An antibody Fv against a Campylobacter XRE family transcriptional regulator

The binder covers a surface of this Campylobacter XRE family transcriptional regulator that is made partly of helices and partly of the loops beside them. The patch mixes acidic side chains with tyrosines, an arginine and small polar and nonpolar groups. All structures and outcomes here come from computation, and none reflects a measured affinity.

The target sequence, possibly one domain of the protein, is: MQSFKWQISKRLKQAMRERDIDNLTLVRRTDELYSRSHPGHDEDMRAEVYTVLDEYAPNVDIEIFDLVCKILDVKIELGKDA

The starting Fv is: VH: QVQLQESGPGLVKPSETLSLTCTVSGGSVSSRSSSWGWIRQPPGKGLEWIGSIRGAGVTFYNPSLKSRVTISVDTSKNQFSLKMNSMTAADTAVYYCAREEHEYDDAYGTLIDGRIGYWGQGTLVTVSS VL: QSALTQPPSVSGAPGQRVAISCTGSSAVIGTNNHVHWYQQLPRTAPKLLIYGGNKRASGVPDRFSGSQSGTSASLVITGLQPEDEADYFCQSSDYSRRAAVFGTGTKVTVL

Numbering is sequential along each chain rather than following an antibody scheme. Binder residues are labelled heavy or light, and all others belong to the target. Each trial is built on and compared with the reference, the best design so far, which at first is the starting Fv.

Trial 1 puts leucine in place of heavy Arg54 and serine in place of light Gly30. Predicted binding is much weaker, and the model cannot place the variant reliably. Heavy Arg54, in CDR-H2, lies against Ala47 and hydrogen-bonds to Thr51, whereas light Gly30 has no consistent contact. Leucine cannot make that hydrogen bond, a plausible cost, though the two replacements are not separated.

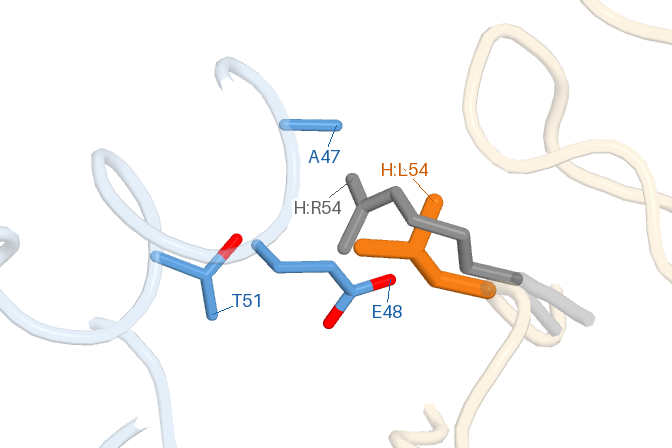
Leucine in place of heavy Arg54, overlaid on the reference pose near Ala47, Glu48 and Thr51, with the old side chain gray, the new one orange and target residues blue. Throughout, dashed lines are the polar contacts of just the one model drawn; the text follows the consensus of the predictions, so the two can differ.

Trial 2 has serine in place of heavy Arg32 and histidine in place of heavy Val58. Predicted affinity is far lower, with no dependable binding geometry. In CDR-H1, heavy Arg32 hydrogen-bonds to Tyr34, makes a backbone hydrogen bond with Glu43, rests on Met45 and forms a salt bridge with Glu48. Heavy Val58 sits against Asn59 and Val60. Serine lacks arginine's reach and charge, and histidine is larger and more polar than valine, so either could be responsible.

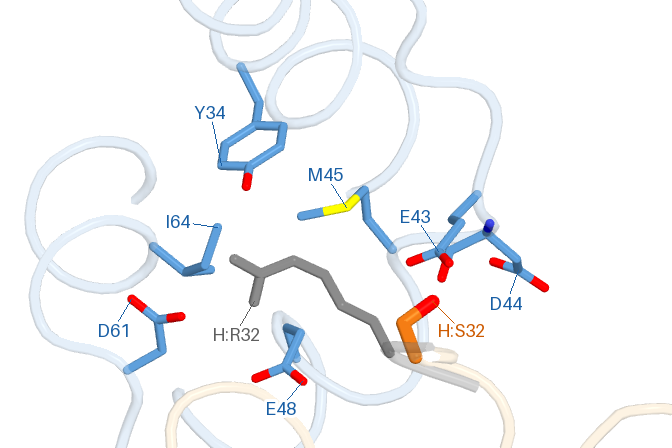
Serine in place of heavy Arg32, overlaid on the reference pose, with nearby residues including Tyr34, Glu43, Met45 and Glu48.

With methionine in place of heavy Ser30 and histidine in place of heavy Gly109, trial 3 shows greatly reduced predicted binding. The variant's placement is uncertain. Heavy Ser30 makes no lasting contact, and heavy Gly109, in CDR-H3, only grazes Asn23 and Tyr50. A histidine ring might crowd that spot, but the methionine may also contribute.

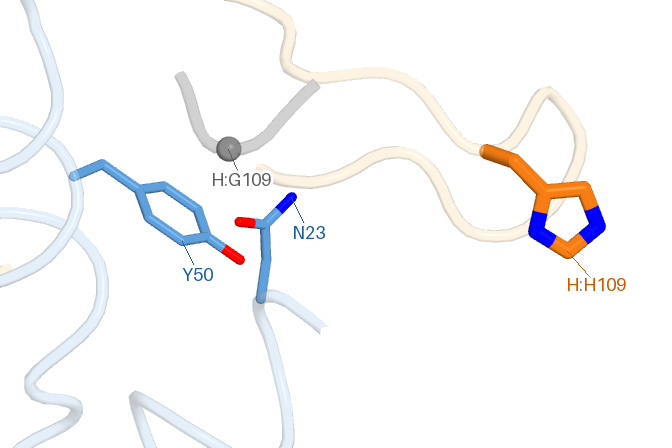
Histidine in place of heavy Gly109, overlaid on the reference pose beside Asn23 and Tyr50.

Trial 4 uses glutamate in place of heavy Arg54 alone, and predicted binding is much weaker. No convincing complex emerges. The arginine's contacts with Ala47 and Thr51 lie next to acidic Glu48, so a shorter, negative side chain probably both falls short and meets repulsion.

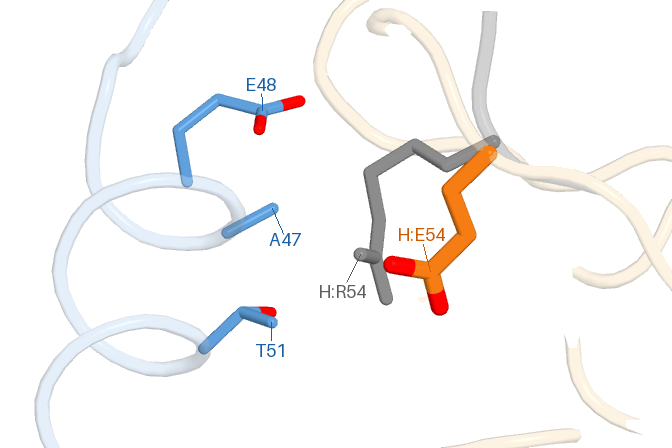
Glutamate in place of heavy Arg54, overlaid on the reference pose near Ala47, Glu48 and Thr51.

In trial 5, tyrosine in place of light Val28 leaves predicted binding essentially unchanged. Neither residue engages the target from this CDR-L1 position. Elsewhere, heavy Thr59 loses a hydrogen bond to Asn59 and heavy Phe60 loses contact with Pro58, at no evident cost. The replacement is not kept.

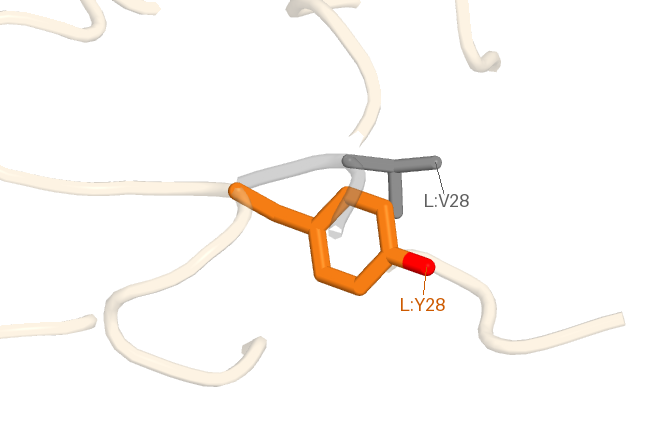
Tyrosine in place of light Val28, with no target residue close enough to draw.

Trial 6 tests serine in place of heavy Gly109. Predicted affinity is far lower, and the Fv has no well-defined position on the target. Glycine's faint contact with Asn23 and Tyr50 hardly accounts for this. Since even a small side chain is costly, the loop may need glycine's backbone freedom or the space it leaves.

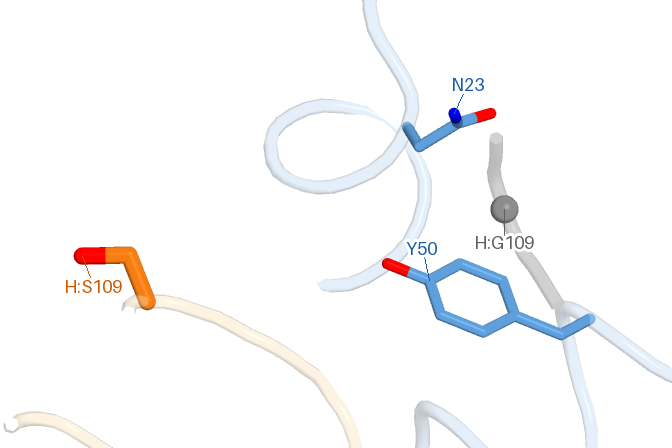
Serine in place of heavy Gly109, overlaid on the reference pose beside Asn23 and Tyr50.

Glutamate in place of heavy Arg54 returns in trial 7, together with isoleucine in place of heavy Asp106. Predicted binding is sharply reduced, and the docking is unresolved. Heavy Asp106, in CDR-H3, forms a salt bridge with Arg46, a hydrogen bond to Tyr50 and a backbone hydrogen bond with Asn23, and it touches Leu24. Isoleucine offers no polar side chain, but the glutamate is already damaging alone, so the aspartate's worth cannot be judged.

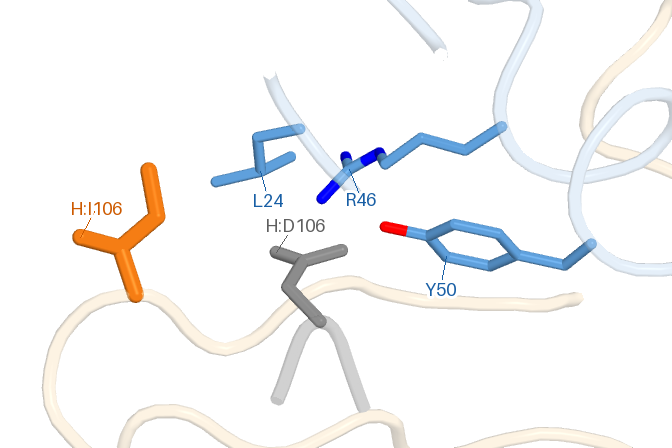
Isoleucine in place of heavy Asp106, overlaid on the reference pose among Leu24, Arg46 and Tyr50.

Trial 8 puts alanine in place of heavy Ser31, and predicted binding is weaker. The modelled arrangement becomes unreliable. The serine only brushes Glu43, so its contacts do not explain the loss. Its hydroxyl might help shape the loop that carries heavy Arg32.

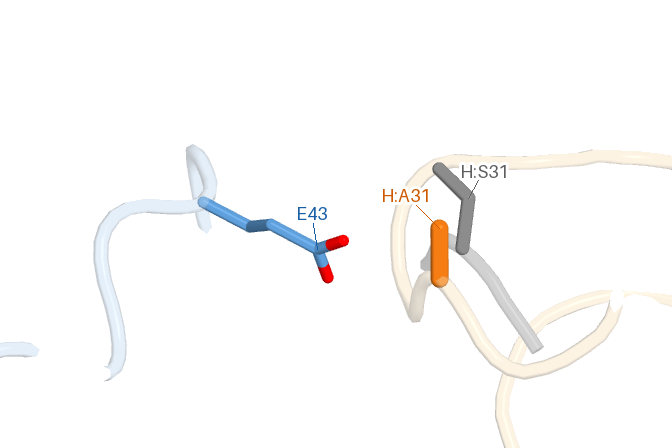
Alanine in place of heavy Ser31, near Glu43.

Trial 9 pairs glycine in place of heavy Phe60 with threonine in place of heavy Gly109. Predicted affinity drops steeply, leaving no trustworthy model of the complex. Glycine removes the ring that covers Ala57 and Pro58, while threonine adds bulk near Asn23 and Tyr50, where serine is already costly. Either could suffice.

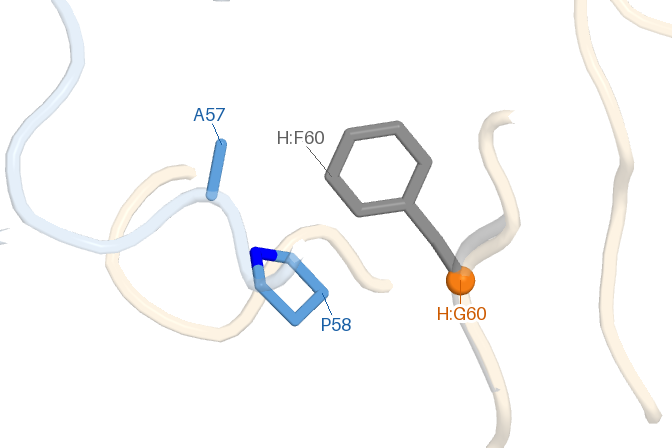
Glycine in place of heavy Phe60, overlaid on the reference pose beside Ala57 and Pro58.

With serine in place of heavy Ala56 in trial 10, predicted binding is greatly improved. The alanine, in CDR-H2, makes only glancing contact with Asp61, whereas the serine hydrogen-bonds to Glu48. Heavy Arg54 also gains a salt bridge with Glu48 and a hydrogen bond to the backbone of Ala47. The added hydroxyl seems to help organize a polar network around the target's glutamate while taking little room. This design becomes the reference.

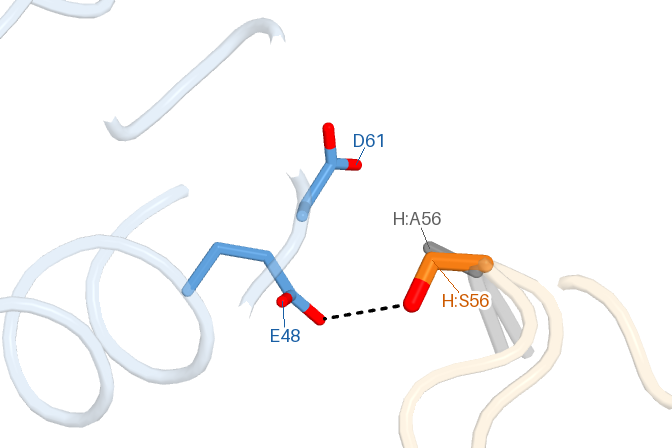
Serine in place of heavy Ala56, with Glu48 and Asp61.

Trial 11 has serine in place of heavy Tyr108. Predicted binding is much weaker, and the variant does not settle into a clear orientation. The tyrosine scarcely reaches Asn23, so lost target contact is a poor explanation. A side chain this short may leave CDR-H3 less well supported.

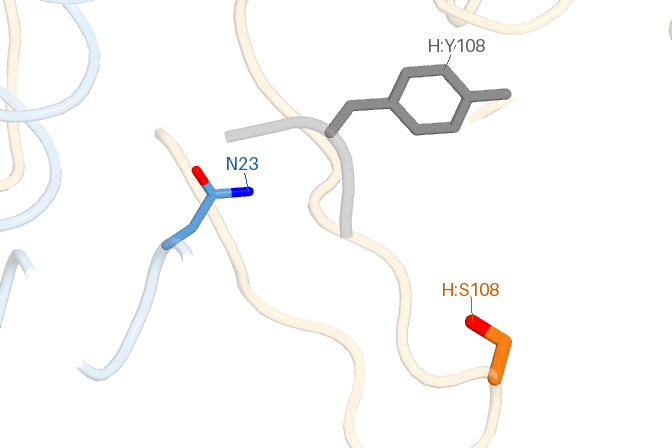
Serine in place of heavy Tyr108, overlaid on the reference pose near Asn23.

Trial 12 combines threonine in place of heavy Glu101 with arginine in place of light Ser96, and predicted affinity is far lower. How the variant would sit is unclear. Heavy Glu101 has no regular target contact, though it could help hold CDR-H3 in shape. Light Ser96, in CDR-L3, rests against the target's Tyr56. This trial alone cannot assign the loss.

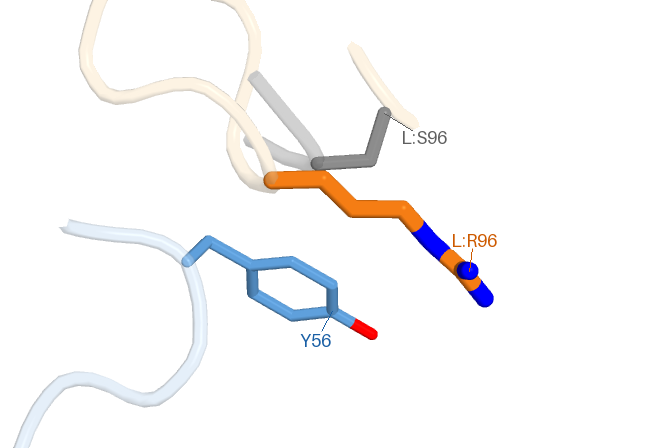
Arginine in place of light Ser96, overlaid on the reference pose beside Tyr56.

For tryptophan in place of heavy Tyr104, in trial 13, predicted binding is strongly reduced. The model finds no secure fit. The tyrosine nestles against Arg46, Ala47 and Tyr50 on a target helix. Tryptophan is also aromatic, but its wider ring system lacks the hydroxyl and may not fit this space.

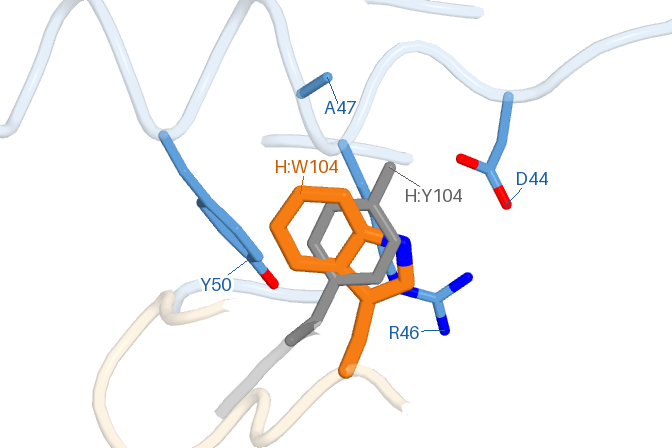
Tryptophan in place of heavy Tyr104, among Asp44, Arg46, Ala47 and Tyr50.

Trial 14 brings asparagine in place of heavy Ser31 and valine in place of heavy Phe60. Predicted binding is far weaker, and the geometry is doubtful. Valine is nonpolar but probably covers less of Ala57 and Pro58 than phenylalanine does. Heavy Ser31, despite only skimming Glu43, is also sensitive to alanine, so neither replacement can be singled out.

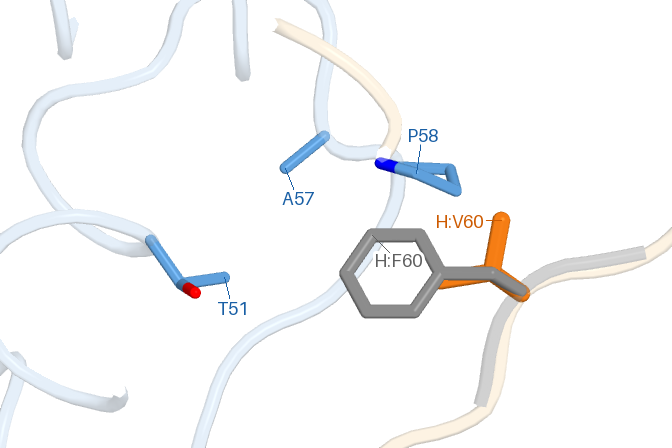
Valine in place of heavy Phe60, overlaid on the reference pose near Thr51, Ala57 and Pro58.

In trial 15, lysine in place of heavy Tyr108 accompanies arginine in place of light Ser96. Predicted affinity is higher. The contacts do not explain the gain: lysine grazes Asn23 as tyrosine does, arginine lies against the target's Tyr56 as serine does, and heavy Arg32 loses its salt bridge with Glu48. Added positive charge may suit this acidic surface, and lysine's length may give the loop support that serine cannot, but neither replacement is isolated. Light Arg96 is evidently tolerated here, which casts suspicion on heavy Thr101 in trial 12. Both replacements join the reference.

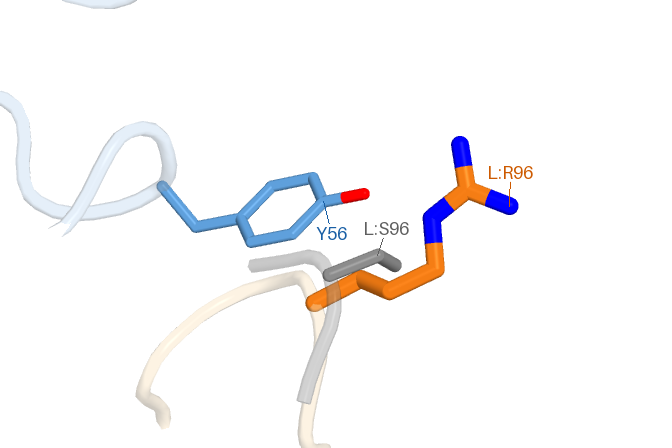
Arginine in place of light Ser96, beside Tyr56.

Trial 16 puts threonine in place of heavy Arg54, and predicted binding is greatly reduced. No reliable placement remains. The arginine now links Ala47, Glu48 and Thr51 through packing, hydrogen bonds and a salt bridge. Leucine, glutamate and threonine all lack its length and positive charge, which suggests that this combination is what the site needs.

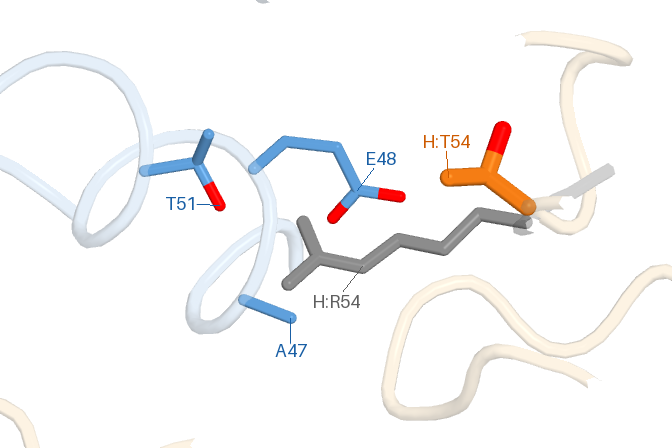
Threonine in place of heavy Arg54, near Ala47, Glu48 and Thr51.

Isoleucine in place of light Arg98, in trial 17, gives much lower predicted affinity. The arginine forms a salt bridge with Asp54 and leans on the target's Tyr56. With isoleucine the Fv shifts, and the new side chain meets Tyr50 instead. Heavy Arg32 loses contact with His41, and heavy Phe60 with Ala57. The charge pair therefore appears to help fix the orientation of the whole Fv.

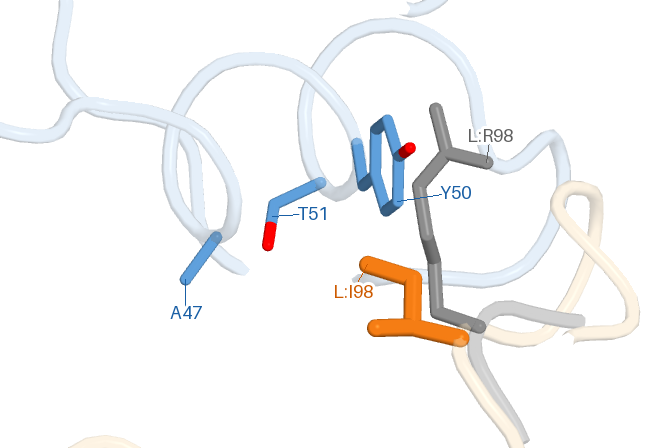
Isoleucine in place of light Arg98, with the earlier binder overlaid on the new pose near Ala47, Tyr50 and Thr51.

Trial 18 has tryptophan in place of heavy Leu111. Predicted binding is much weaker, and the complex is poorly defined. The leucine sits against Ala47, which heavy Arg54 and heavy Tyr104 also touch, so there is probably too little room for an indole ring.

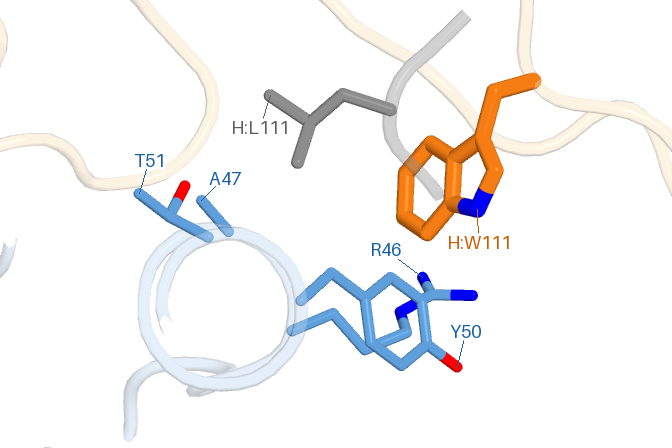
Tryptophan in place of heavy Leu111, overlaid on the reference pose near Arg46, Ala47, Tyr50 and Thr51.

The best design overall comes from trial 15. It carries serine in place of heavy Ala56, lysine in place of heavy Tyr108 and arginine in place of light Ser96. Its predicted binding is far stronger than that of the starting Fv, and its interface is modelled with confidence.

Its sequence is: VH: QVQLQESGPGLVKPSETLSLTCTVSGGSVSSRSSSWGWIRQPPGKGLEWIGSIRGSGVTFYNPSLKSRVTISVDTSKNQFSLKMNSMTAADTAVYYCAREEHEYDDAKGTLIDGRIGYWGQGTLVTVSS VL: QSALTQPPSVSGAPGQRVAISCTGSSAVIGTNNHVHWYQQLPRTAPKLLIYGGNKRASGVPDRFSGSQSGTSASLVITGLQPEDEADYFCQSSDYRRRAAVFGTGTKVTVL

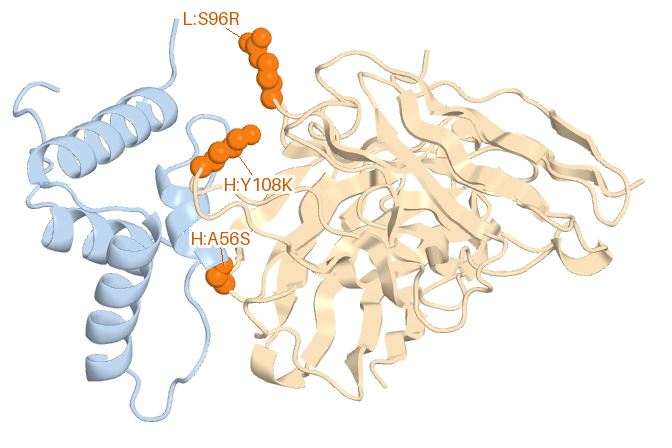
The whole final complex, with the target pale blue, the binder pale orange and side chains that differ from the start as orange spheres.

The predictions favor long, positive side chains facing this target's acids: heavy Arg54 at Glu48 and Thr51, and light Arg98 at Asp54. They favor serine over alanine at heavy position 56, although its hydrogen bond to Glu48 is not among the final design's main contacts. Around Ala47 they favor the fit of heavy Tyr104 and heavy Leu111, with heavy Gly109 and heavy Ser31 also left intact. Heavy Lys108 and light Arg96 are supported as a pair.

The modelled interface also rests on heavy Arg32 at Tyr34 and Glu43, acidic heavy Asp106 at Arg46 and Tyr50, nonpolar heavy Val58 and heavy Phe60 along the loop from Ala57 to Asp61, and light Tyr95 at the target's Tyr56, though none is tested alone. The predictions argue against removing or reversing the charge at heavy position 54, making light position 98 nonpolar, crowding Ala47 with tryptophan, adding a side chain at heavy position 109 and shortening heavy position 108 to serine.